# Reading a Nanobody Interface, One Substitution at a Time

Our target is a DUF3168 domain-containing protein from Klebsiella; the sequence shown may be one domain of it. The binder is a nanobody, a single antibody domain that reaches its target mainly through three loops, CDR1, CDR2 and CDR3. Every structure and every verdict on binding here is computed, not measured at the bench.

Target sequence: MHHVSFDFVATIVNCYTENDVPVIGIGDDPFEPEHYIVISQFIDDDENIDKSIGLQTHLAERELSAAIEKIILNVSQITIVIQKSKVADVGTECINIDLTNTRDQRPLLQEYLQTIFARSSVLIEYPQ

Starting binder sequence: QVQLVETGGGLVQAGGSLRLSCAASGSTSSINAIGWFRQAPGKEREFVATIIMNSGSTYYADSVKGRFTISRDNGKNMVYLQMHSLKPEDTAIYYCAAIVGLPFLKPSDYGYWGQGTQVTVSS

Here is the predicted structure of the unmutated complex.
């Protein structure tokens, strides 16, 4: 079965650091999200930064490393494009998240994306 | 380990105001969110308000929206619940609680709890 994309509207964007691990959580409900992503970077893999970047979504409980190909961040949306080799494990080719209801969190979200992906092969695009 | 201590409870007349404080100590840099819950006699504990410590984003139960304000200090180890327009149904033991290391605000994810402070609103 082929999954082209998956979309939701964010009502929580939570960026925090736990024991030097930066984490981004985005969900459609602050308390009981039906649809969500969690992106984190663990410190333990200095030789391959992409393998230290984990993605978890509501589609699978297991965190998957090196699953993100590209991130597109504009004023009201974030798109996570999934690596072709990881699409079957993630369950979709891309994830589109409407950020209209969480715009006050966008500066912190951008800061955390830059931190997590600073030495990564993942391209972050900032269209208007 | 995280420890939480509530202060500021007391007796107040309906329509009055109180400010509750939650002091966090221990591994406070790991705290994702601090929230307030309350439990009235014979009832289940219910969510009141919460604040995400890094961003300052706040979320409220419908029953307190517009009357209660949650806030944090600049050091991010003190959280306050400012309560206005208090009603007898606000009478409860108020607990502060913290989420460590989890990205969302599920009530079941609050893993650290204070001992509680009594708020009594007389008619």
């Amino acid at each position: 079965m082929h999954h082209v994309s998956f979309d939701f509207v964010a009502t929580i964007v939570n960026c925090y650091t736990e024991n030097d691990v930066p984490v981004i959580g985005i969900g459609d409900d602050p308390f009981e999200p039906e649809h969500y992503i969690v992106i984190s970077q663990f410190i333990d893999d200095d030789e391959n930064i992409d393998k230290s970047i984990g993605l978890q979504t509501h589609l699978a409980e297991r965190e998957l490393s090196a699953a993100i190909e590209k991130i597109i961040l504009n004023v009201s949306q974030i798109t996570i494009v999934i690596q072709k080799s990881k699409v079957a494990d993630v369950g979709t080719e891309c994830i589109n998240i409407d950020l209209t209801n969480t715009r006050d969190q966008r500066p912190l979200l951008q800061e955390y994306l830059q931190t997590i992906f600073a030495r990564s092969s993942v391209l972050i695009e900032y269209p208007q | 380990q995280v420890q939480l201590v509530e202060t500021g409870g007391g007796l107040v007349q309906a329509g009055g105001s109180l400010r509750l404080s939650c002091a966090a100590s221990g591994s406070t840099s790991s705290i994702n969110a601090i929230g307030w819950f309350r439990q009235a006699p014979g009832k289940e504990r219910e969510f009141v308000a919460t604040i995400i410590m890094n961003s300052g984003s706040t979320y409220y139960a419908d029953s307190v929206k517009g009357r209660f304000t949650i806030s944090r200090d600049n050091g991010k180890n003190m959280v306050y619940l400012q309560m206005h327009s208090l009603k007898p149904e606000d009478t409860a033991i108020y607990y502060c609680a913290a989420i460590v290391g989890l990205p969302f605000l599920k009530p079941s994810d609050y893993g650290y709890w204070g001992q509680g402070t009594q708020v009594t609103v007389s008619s």

Residues are numbered sequentially along each chain as shown, not by an antibody scheme.

How does the starting design sit? It faces a largely nonpolar surface on the target: strand residues T11 to E18, G25 to G27 and Y36 to V38, a loop with P30, F31 and P33, and a helix offering Q105, L108 and Y112. From the binder's CDR3, F104 packs among I12, G25, I26, G27, P33, Y36 and V38, while L105 covers I12, P30 and F31 and pairs backbone to backbone with P30. P103 packs on V38, and its backbone hydrogen-bonds to N14. From CDR2, I52 packs on I12 and N14, N54 reaches C15, L108 and Y112, S55 and S57 hydrogen-bond to Q105, and Y59 packs on P30. N32 in CDR1 meets N14 and Y16, and framework residue F47 rests on F31.

At each step we change the best design so far, which we call the baseline. Try to answer each question before reading on.

## 1. F104V

If we swap in the F104V variant, in the middle of CDR3, does the binder hold onto the target any differently?

Result: Yes, it is predicted to lose hold, and by a large margin. The baseline stays as it is. F104 lies against I12, G25, I26, G27, P33, Y36 and V38 of the target; with V104, the model finds no placement it can trust. Valine is nonpolar too, but smaller and not aromatic, so it probably fills this surface less well.

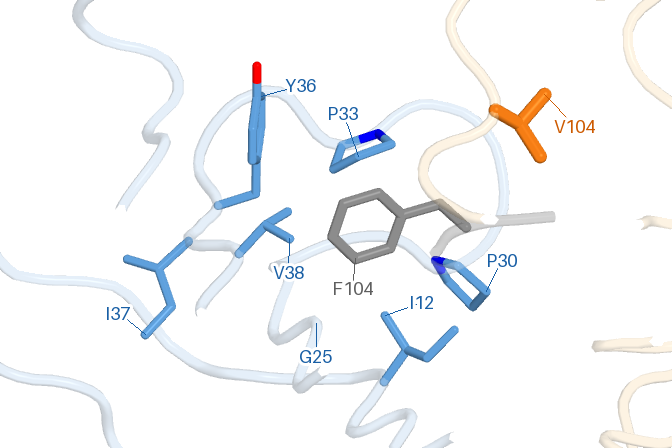
Close-up of F104V, laid onto the earlier design's pose, near target residues I12, P33, Y36 and V38; the old side chain is gray, the new one orange and the target blue. Throughout, dashed lines are the polar contacts of just the one model drawn; the text goes by what most predictions agree on, which may be fewer bonds.

## 2. I52L

Does I52L, in CDR2, hurt the binder's binding?

Result: No, it is predicted to help, and L52 joins the baseline. I52 packs on the target's I12 and N14, whereas L52 is modelled against N14 alone. The two side chains are equally greasy and differ only in shape. The listed contacts shrink while the prediction improves, so they do not explain the gain.

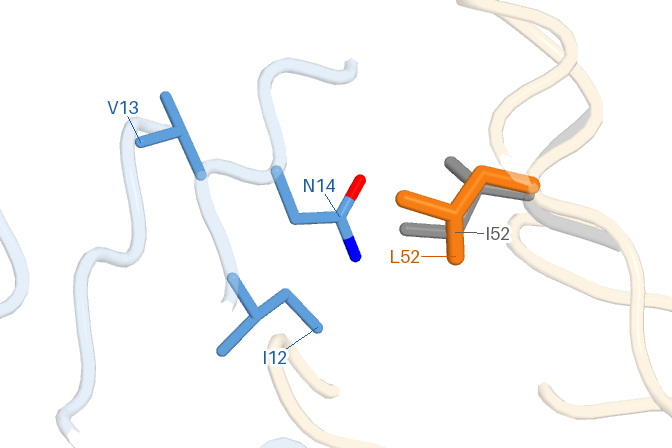
Close-up of I52L beside target residues I12, V13 and N14.

## 3. G101S

Where does the G101S variant, early in CDR3, land relative to the baseline?

Result: On par, by prediction, so G101 stays. The backbone hydrogen bond from position 101 to the target's Y16 survives the substitution. S101 also packs on E18 and hydrogen-bonds to it, while the binder's P103 loses its packing on V38. Perhaps the new polar contact and the lost nonpolar one roughly cancel.

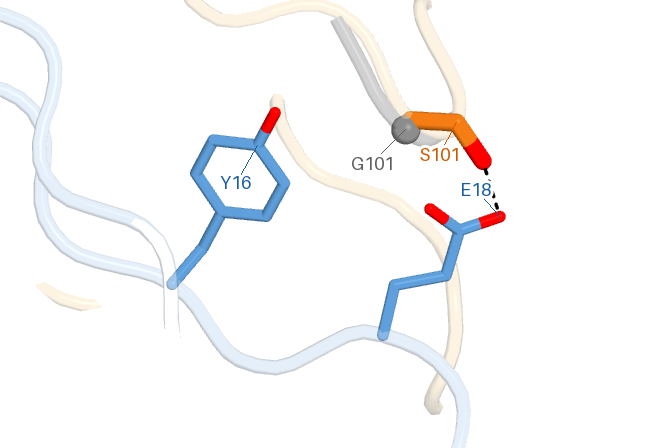
Close-up of G101S beside target residues Y16 and E18.

## 4. I34M, L102K and K106L

How does combining I34M in CDR1 with L102K and K106L in CDR3 change affinity for the target?

Result: It probably raises it, and all three substitutions enter the baseline. Position 34 has no steady contact with the target before or after. Position 102 only grazes N14 and Y16, as leucine or as lysine. The visible change is at 106: K106 brushes P30, F31 and E32, whereas L106 packs on F31 and P33. A nonpolar side chain plausibly suits those neighbors better than a charged one, but the three arrive together and none can claim the credit. Elsewhere, S57 gains packing on Q105, while N32 loses its hydrogen bond to N14 and S55 its bond to Q105.

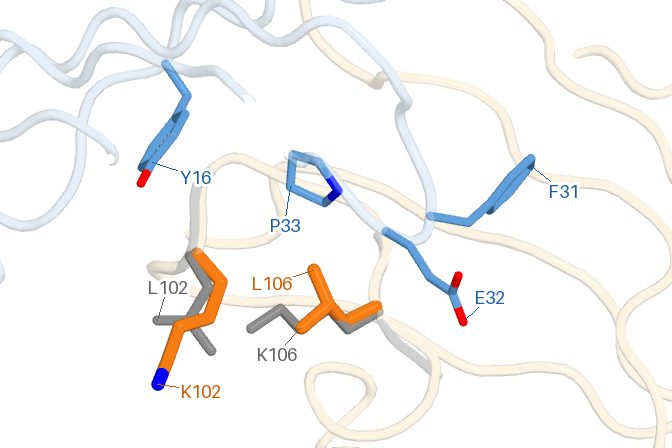
Close-up of L102K and K106L beside target residues Y16, F31, E32 and P33.

## 5. N32H, S55T and F104Y

If we swap in N32H, S55T and F104Y, one in each CDR, does the binder hold onto the target any differently?

Result: Yes, it is predicted to lose hold badly, and the baseline is unchanged. Before the step, N32 packs on the target's Y16, S55 lightly meets Q105 and L108, and F104 sits in its nonpolar surroundings. Afterward the model cannot place the binder reliably. Tyrosine keeps the aromatic ring but adds a polar hydroxyl, which may be unwelcome there; still, this step cannot separate the three effects.

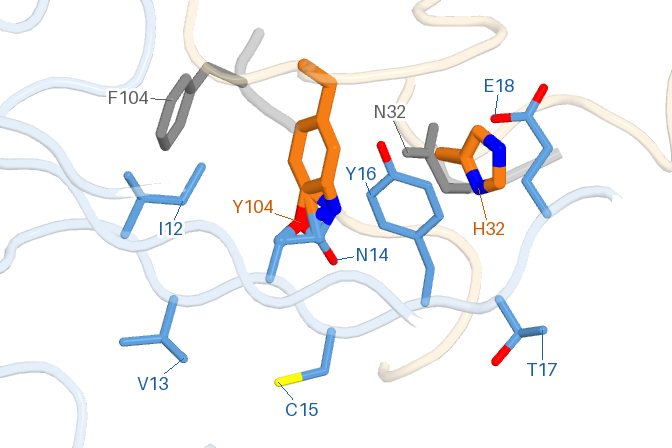
Close-up of N32H and F104Y near target residues I12, N14, Y16 and E18.

## 6. Y59L, F104R and L105Y

Does the trio of Y59L in CDR2 with F104R and L105Y in CDR3 hurt the binder's binding?

Result: Yes, the predicted harm is large, and none of the three is kept. In the baseline, Y59 packs on I12 and P30 and hydrogen-bonds to Q105, while L105 packs on I12, P30 and F31. F104 covers its usual patch from I12 to V38. The variant yields no dependable arrangement. Putting arginine's charge among mostly nonpolar residues is a likely problem, though the other two substitutions may contribute.

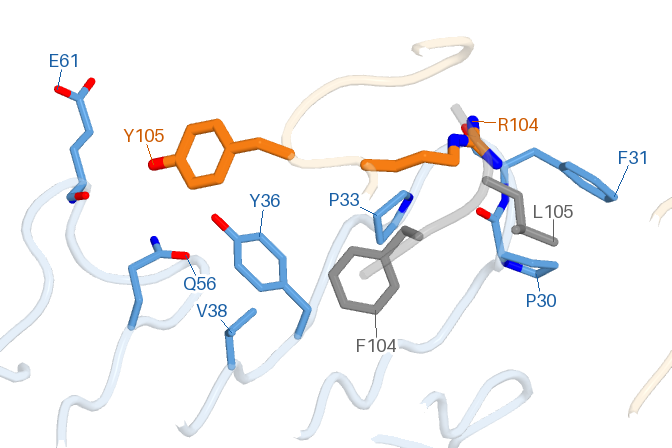
Close-up of F104R and L105Y, laid onto the earlier design's pose, near target residues P30, F31, Y36 and V38.

## 7. L52S

Where does the L52S variant, back in CDR2, land relative to the baseline?

Result: Far below it, by prediction, so L52 remains. In the current baseline, L52 packs on both I12 and N14; S52 does no more than graze N14. The loss spreads to a neighbor, too: the binder's N54 gives up its hydrogen bonds to the backbone of C15 and to Y112, along with its packing on L108. Serine is small and polar, so it probably cannot replace the nonpolar contact leucine makes.

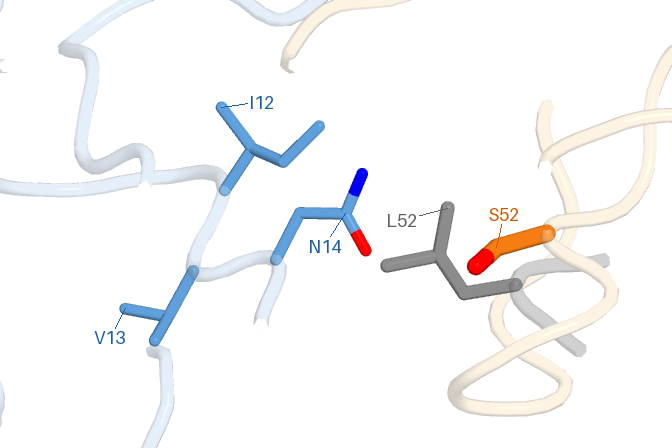
Close-up of L52S beside target residues I12, V13 and N14.

## 8. K102W

How does K102W, in CDR3, change affinity for the target?

Result: It probably lowers it, and K102 stays in the baseline. That may surprise you, because K102 only skims N14 and Y16, whereas W102 packs on Y36, V38 and Q56 and makes a backbone hydrogen bond to Y16. N32 regains its bond to N14, and P103 adds packing on Y16 and G25. The one listed loss is L106's packing on P33. The contacts do not account for the drop, a reminder that more contact does not guarantee a better prediction.

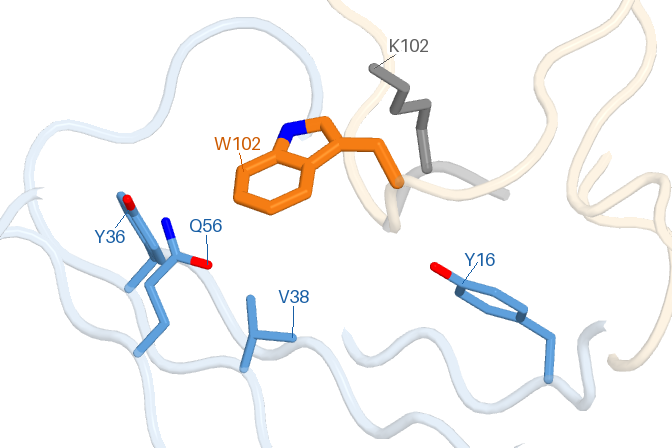
Close-up of K102W beside target residues Y16, Y36, V38 and Q56.

## 9. L52I

If we swap in the L52I variant, returning CDR2 to its original residue here, does the binder hold onto the target any differently?

Result: Yes, it is expected to hold on less well, so leucine is retained. Both residues pack on the target's I12 and N14. Around them, S55 gains a hydrogen bond to Q105 while S57 loses its packing on that same residue. Nothing here clearly explains the decline, but the preference for leucine over isoleucine agrees with step 2, now in a changed background.

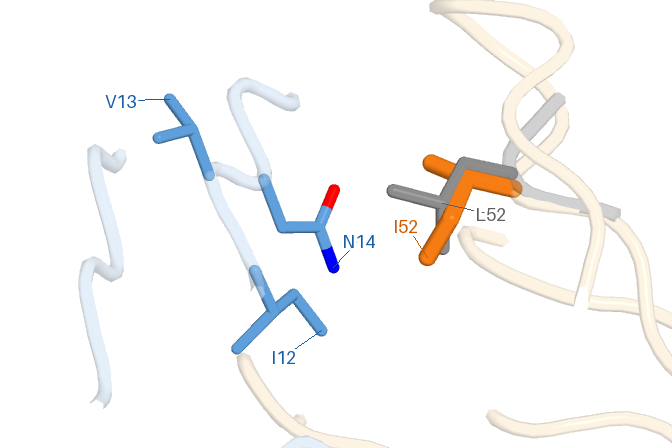
Close-up of L52I beside target residues I12, V13 and N14.

## 10. N54I

Does N54I, in CDR2, hurt the binder's binding?

Result: No, predicted binding is essentially unchanged, and the baseline keeps N54. Asparagine hydrogen-bonds to the backbone of C15 and to Y112, and packs on L108. Isoleucine gives up both bonds, keeps L108 and adds packing on Y16. S55 gains a hydrogen bond to Q105, while L52 loses I12 and S57 loses its packing on Q105. Nonpolar contact may be standing in for the lost polar ones.

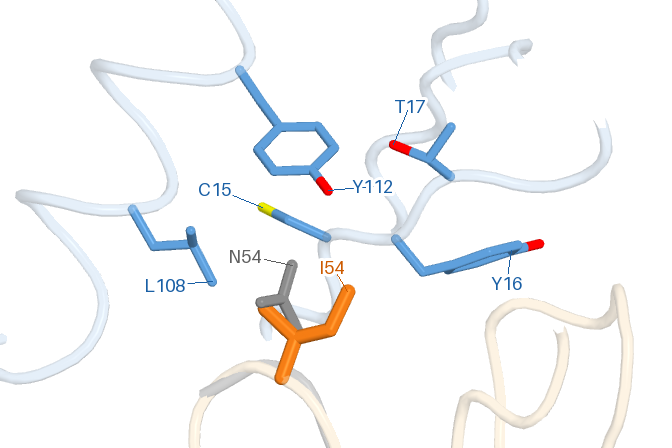
Close-up of N54I beside target residues C15, Y16, L108 and Y112.

## 11. Y59R, F104W and L105Y

Where does the variant carrying Y59R in CDR2, and F104W and L105Y in CDR3, land relative to the baseline?

Result: Far below it, in the prediction, and the baseline stands. All three positions have solid contacts beforehand: Y59 with I12, P30 and Q105, F104 with the nonpolar patch, and L105 with I12, P30 and F31. None of these can be confirmed afterward, because the modelled complex is unreliable. Tryptophan is aromatic but bulkier than phenylalanine, so it may not fit the same space. The combination leaves the blame shared.

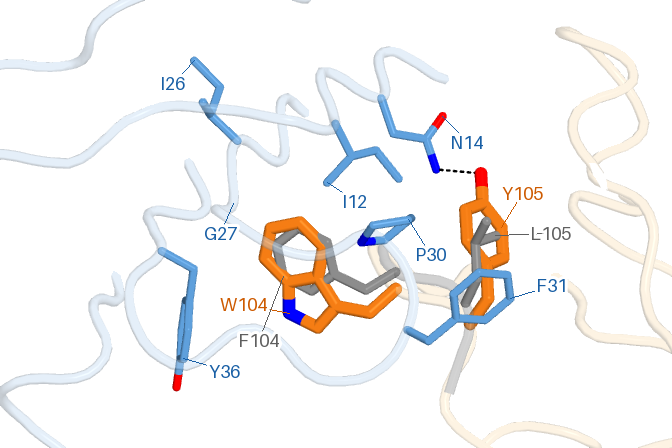
Close-up of F104W and L105Y near target residues I12, P30, F31 and Y36.

## 12. L52I, N54V and Y59R

How does the all-CDR2 combination of L52I, N54V and Y59R change affinity for the target?

Result: It probably lowers it by a wide margin, so nothing is carried forward. I52 loses steady contact with the target, and V54 only skims C15 and Q105 where N54 has two hydrogen bonds and packing on L108. R59 moves to F31, giving up I12, P30 and the bond to Q105. S57 loses Q105 entirely and L106 loses P33, while T50 gains F31. L52I alone costs less in step 9, so the larger fall likely involves the other substitutions, singly or together.

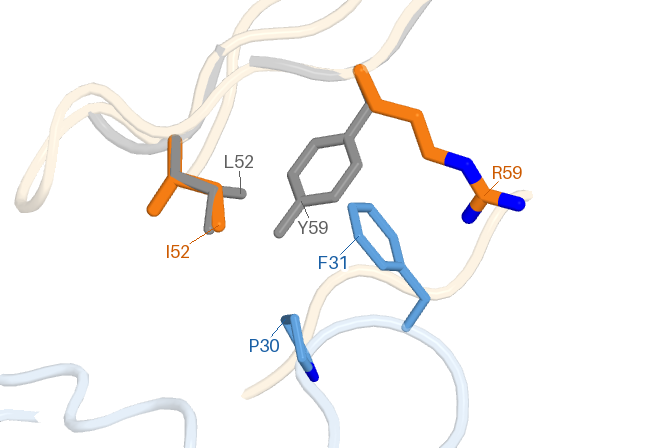
Close-up of L52I and Y59R, with the old binder laid onto the new pose, beside target residues P30 and F31.

## 13. P107E

If we swap in the P107E variant, late in CDR3, does the binder hold onto the target any differently?

Result: Not really; the prediction is about the same as before, and P107 stays. Proline brushes the target's F31, and glutamate has no steady contact at all. With so little contact to lose, even a change from nonpolar to charged plausibly matters little here.

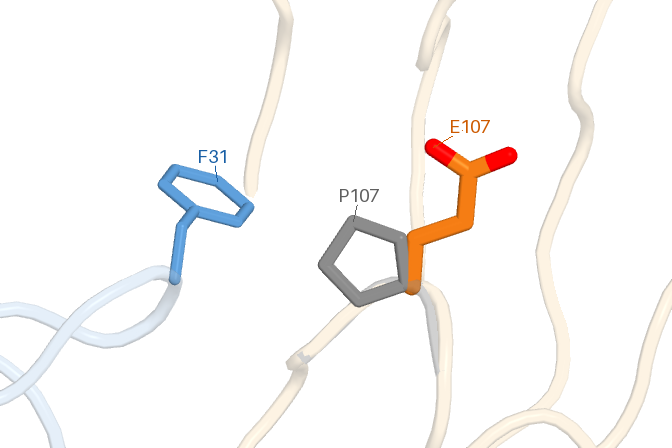
Close-up of P107E beside target residue F31.

## 14. N32D, N54S and F104L

Does the set of N32D in CDR1, N54S in CDR2 and F104L in CDR3 hurt the binder's binding?

Result: Yes, it is predicted to hurt binding severely, and the baseline is untouched. N32 starts out packed on Y16, N54 bonded to C15 and Y112, and F104 against its nonpolar patch. The model offers no believable position for the altered binder. Leucine is greasy but lacks an aromatic ring, which may matter at 104; N32D and N54S remain possible contributors.

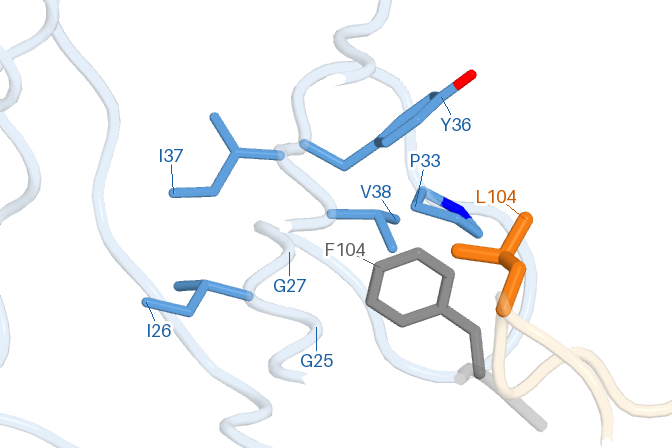
Close-up of F104L, laid onto the earlier design's pose, near target residues I26, P33, Y36 and V38.

## 15. L52T, S57Y and L106V

Where does the variant with L52T and S57Y in CDR2 and L106V in CDR3 land relative to the baseline?

Result: Far below it, as modelled, so all three are set aside. T52 merely grazes I12, and V106 only skims P30, F31 and P33, where L106 packs firmly on F31 and P33. Y57 packs on I12, V13, T102 and Q105 but loses the hydrogen bond S57 makes to Q105. N32 and S55 gain hydrogen bonds, while N54 loses L108 and Y59 loses I12. The smaller side chains at 52 and 106 probably cover less nonpolar surface, but the step cannot apportion the damage.

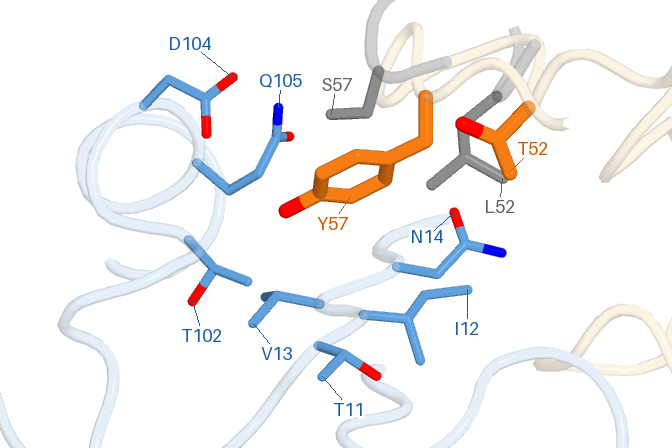
Close-up of L52T and S57Y near target residues I12, V13, T102 and Q105.

## 16. N32S, Y59E and P103I

How does combining N32S in CDR1, Y59E in CDR2 and P103I in CDR3 change affinity for the target?

Result: It probably lowers it a great deal, and the baseline holds. Beforehand, N32 packs on Y16, Y59 packs on I12 and P30 and bonds to Q105, and P103 packs on V38 with a backbone hydrogen bond to N14. No trustworthy pose emerges afterward. Glutamate brings a charge to a place where tyrosine packs on nonpolar residues, a plausible handicap, but no single culprit can be named.

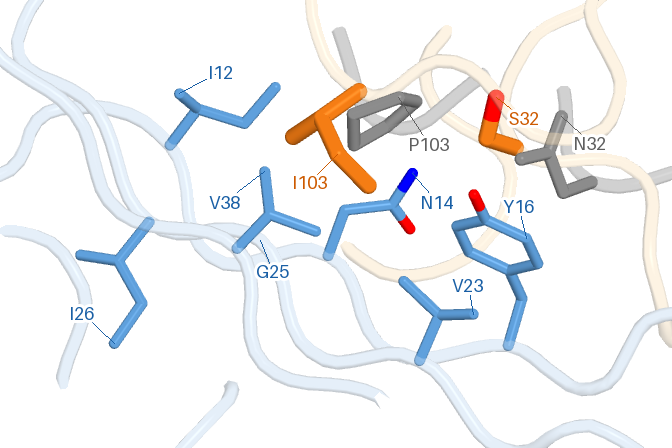
Close-up of N32S and P103I near target residues N14, Y16, G25 and V38.

## 17. F104S

If we swap in the F104S variant, does the binder hold onto the target any differently?

Result: Yes, it is predicted to lose hold, again by a large margin, and F104 stays. The phenylalanine's contacts with I12, G25, I26, G27, P33, Y36 and V38 have no reliable replacement in the model. Serine is small and polar, so it likely cannot cover this nonpolar surface.

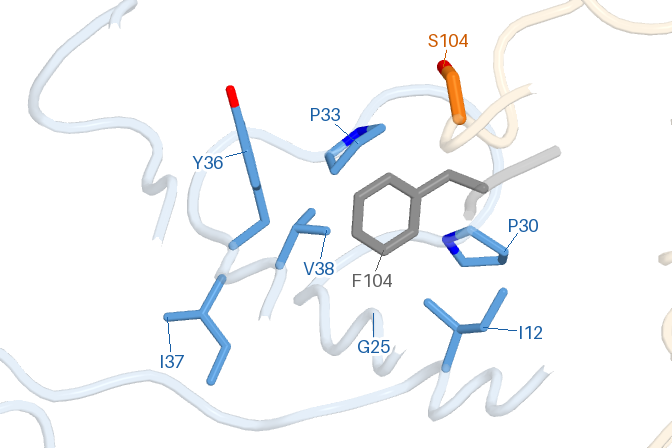
Close-up of F104S, laid onto the earlier design's pose, near target residues I12, P33, Y36 and V38.

## The best design

The best design overall is the baseline that emerges from step 4. It carries I52L, I34M, L102K and K106L, and is predicted to bind better than the starting design.

Final binder sequence: QVQLVETGGGLVQAGGSLRLSCAASGSTSSINAMGWFRQAPGKEREFVATILMNSGSTYYADSVKGRFTISRDNGKNMVYLQMHSLKPEDTAIYYCAAIVGKPFLLPSDYGYWGQGTQVTVSS

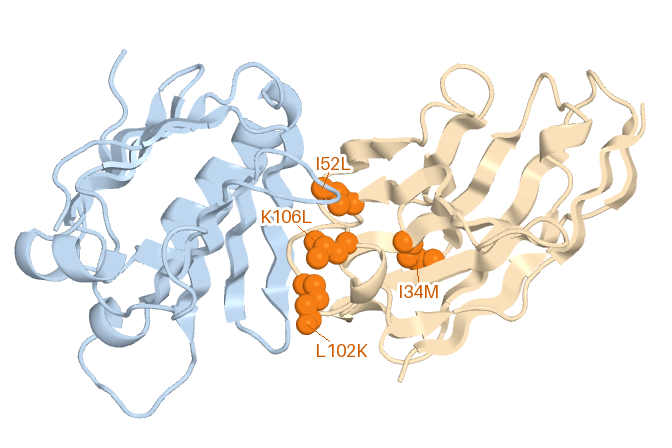
The whole final complex, with the target pale blue, the binder pale orange and the side chains that differ from the start shown as orange spheres.

## What this target wants from a binder

The predictions favor a phenylalanine at 104, set against the target's I12, G25 to G27, P33, Y36 and V38. Valine and serine each fail there alone; tyrosine, tryptophan, leucine and arginine fail in company, so the case against those four is less direct. At 52, a leucine facing I12 and N14 is favored: isoleucine is predicted to be weaker and serine far weaker.

Near F31 and P33, a nonpolar leucine at 106 looks suitable, though it was never tested alone. Y59, L105 and P103 also make substantial contacts, and every combination that alters them falls far. It seems prudent to keep them, and to avoid charge at 59, but their separate contributions are unresolved. The same caution covers N32, S55 and S57.

Other positions look more forgiving. N54 can become isoleucine, G101 serine and P107 glutamate with little predicted change. At 102, lysine is favored over tryptophan despite touching less. The broad lesson is to protect the well-matched nonpolar core first, and not to assume that extra contacts at the edge will improve binding.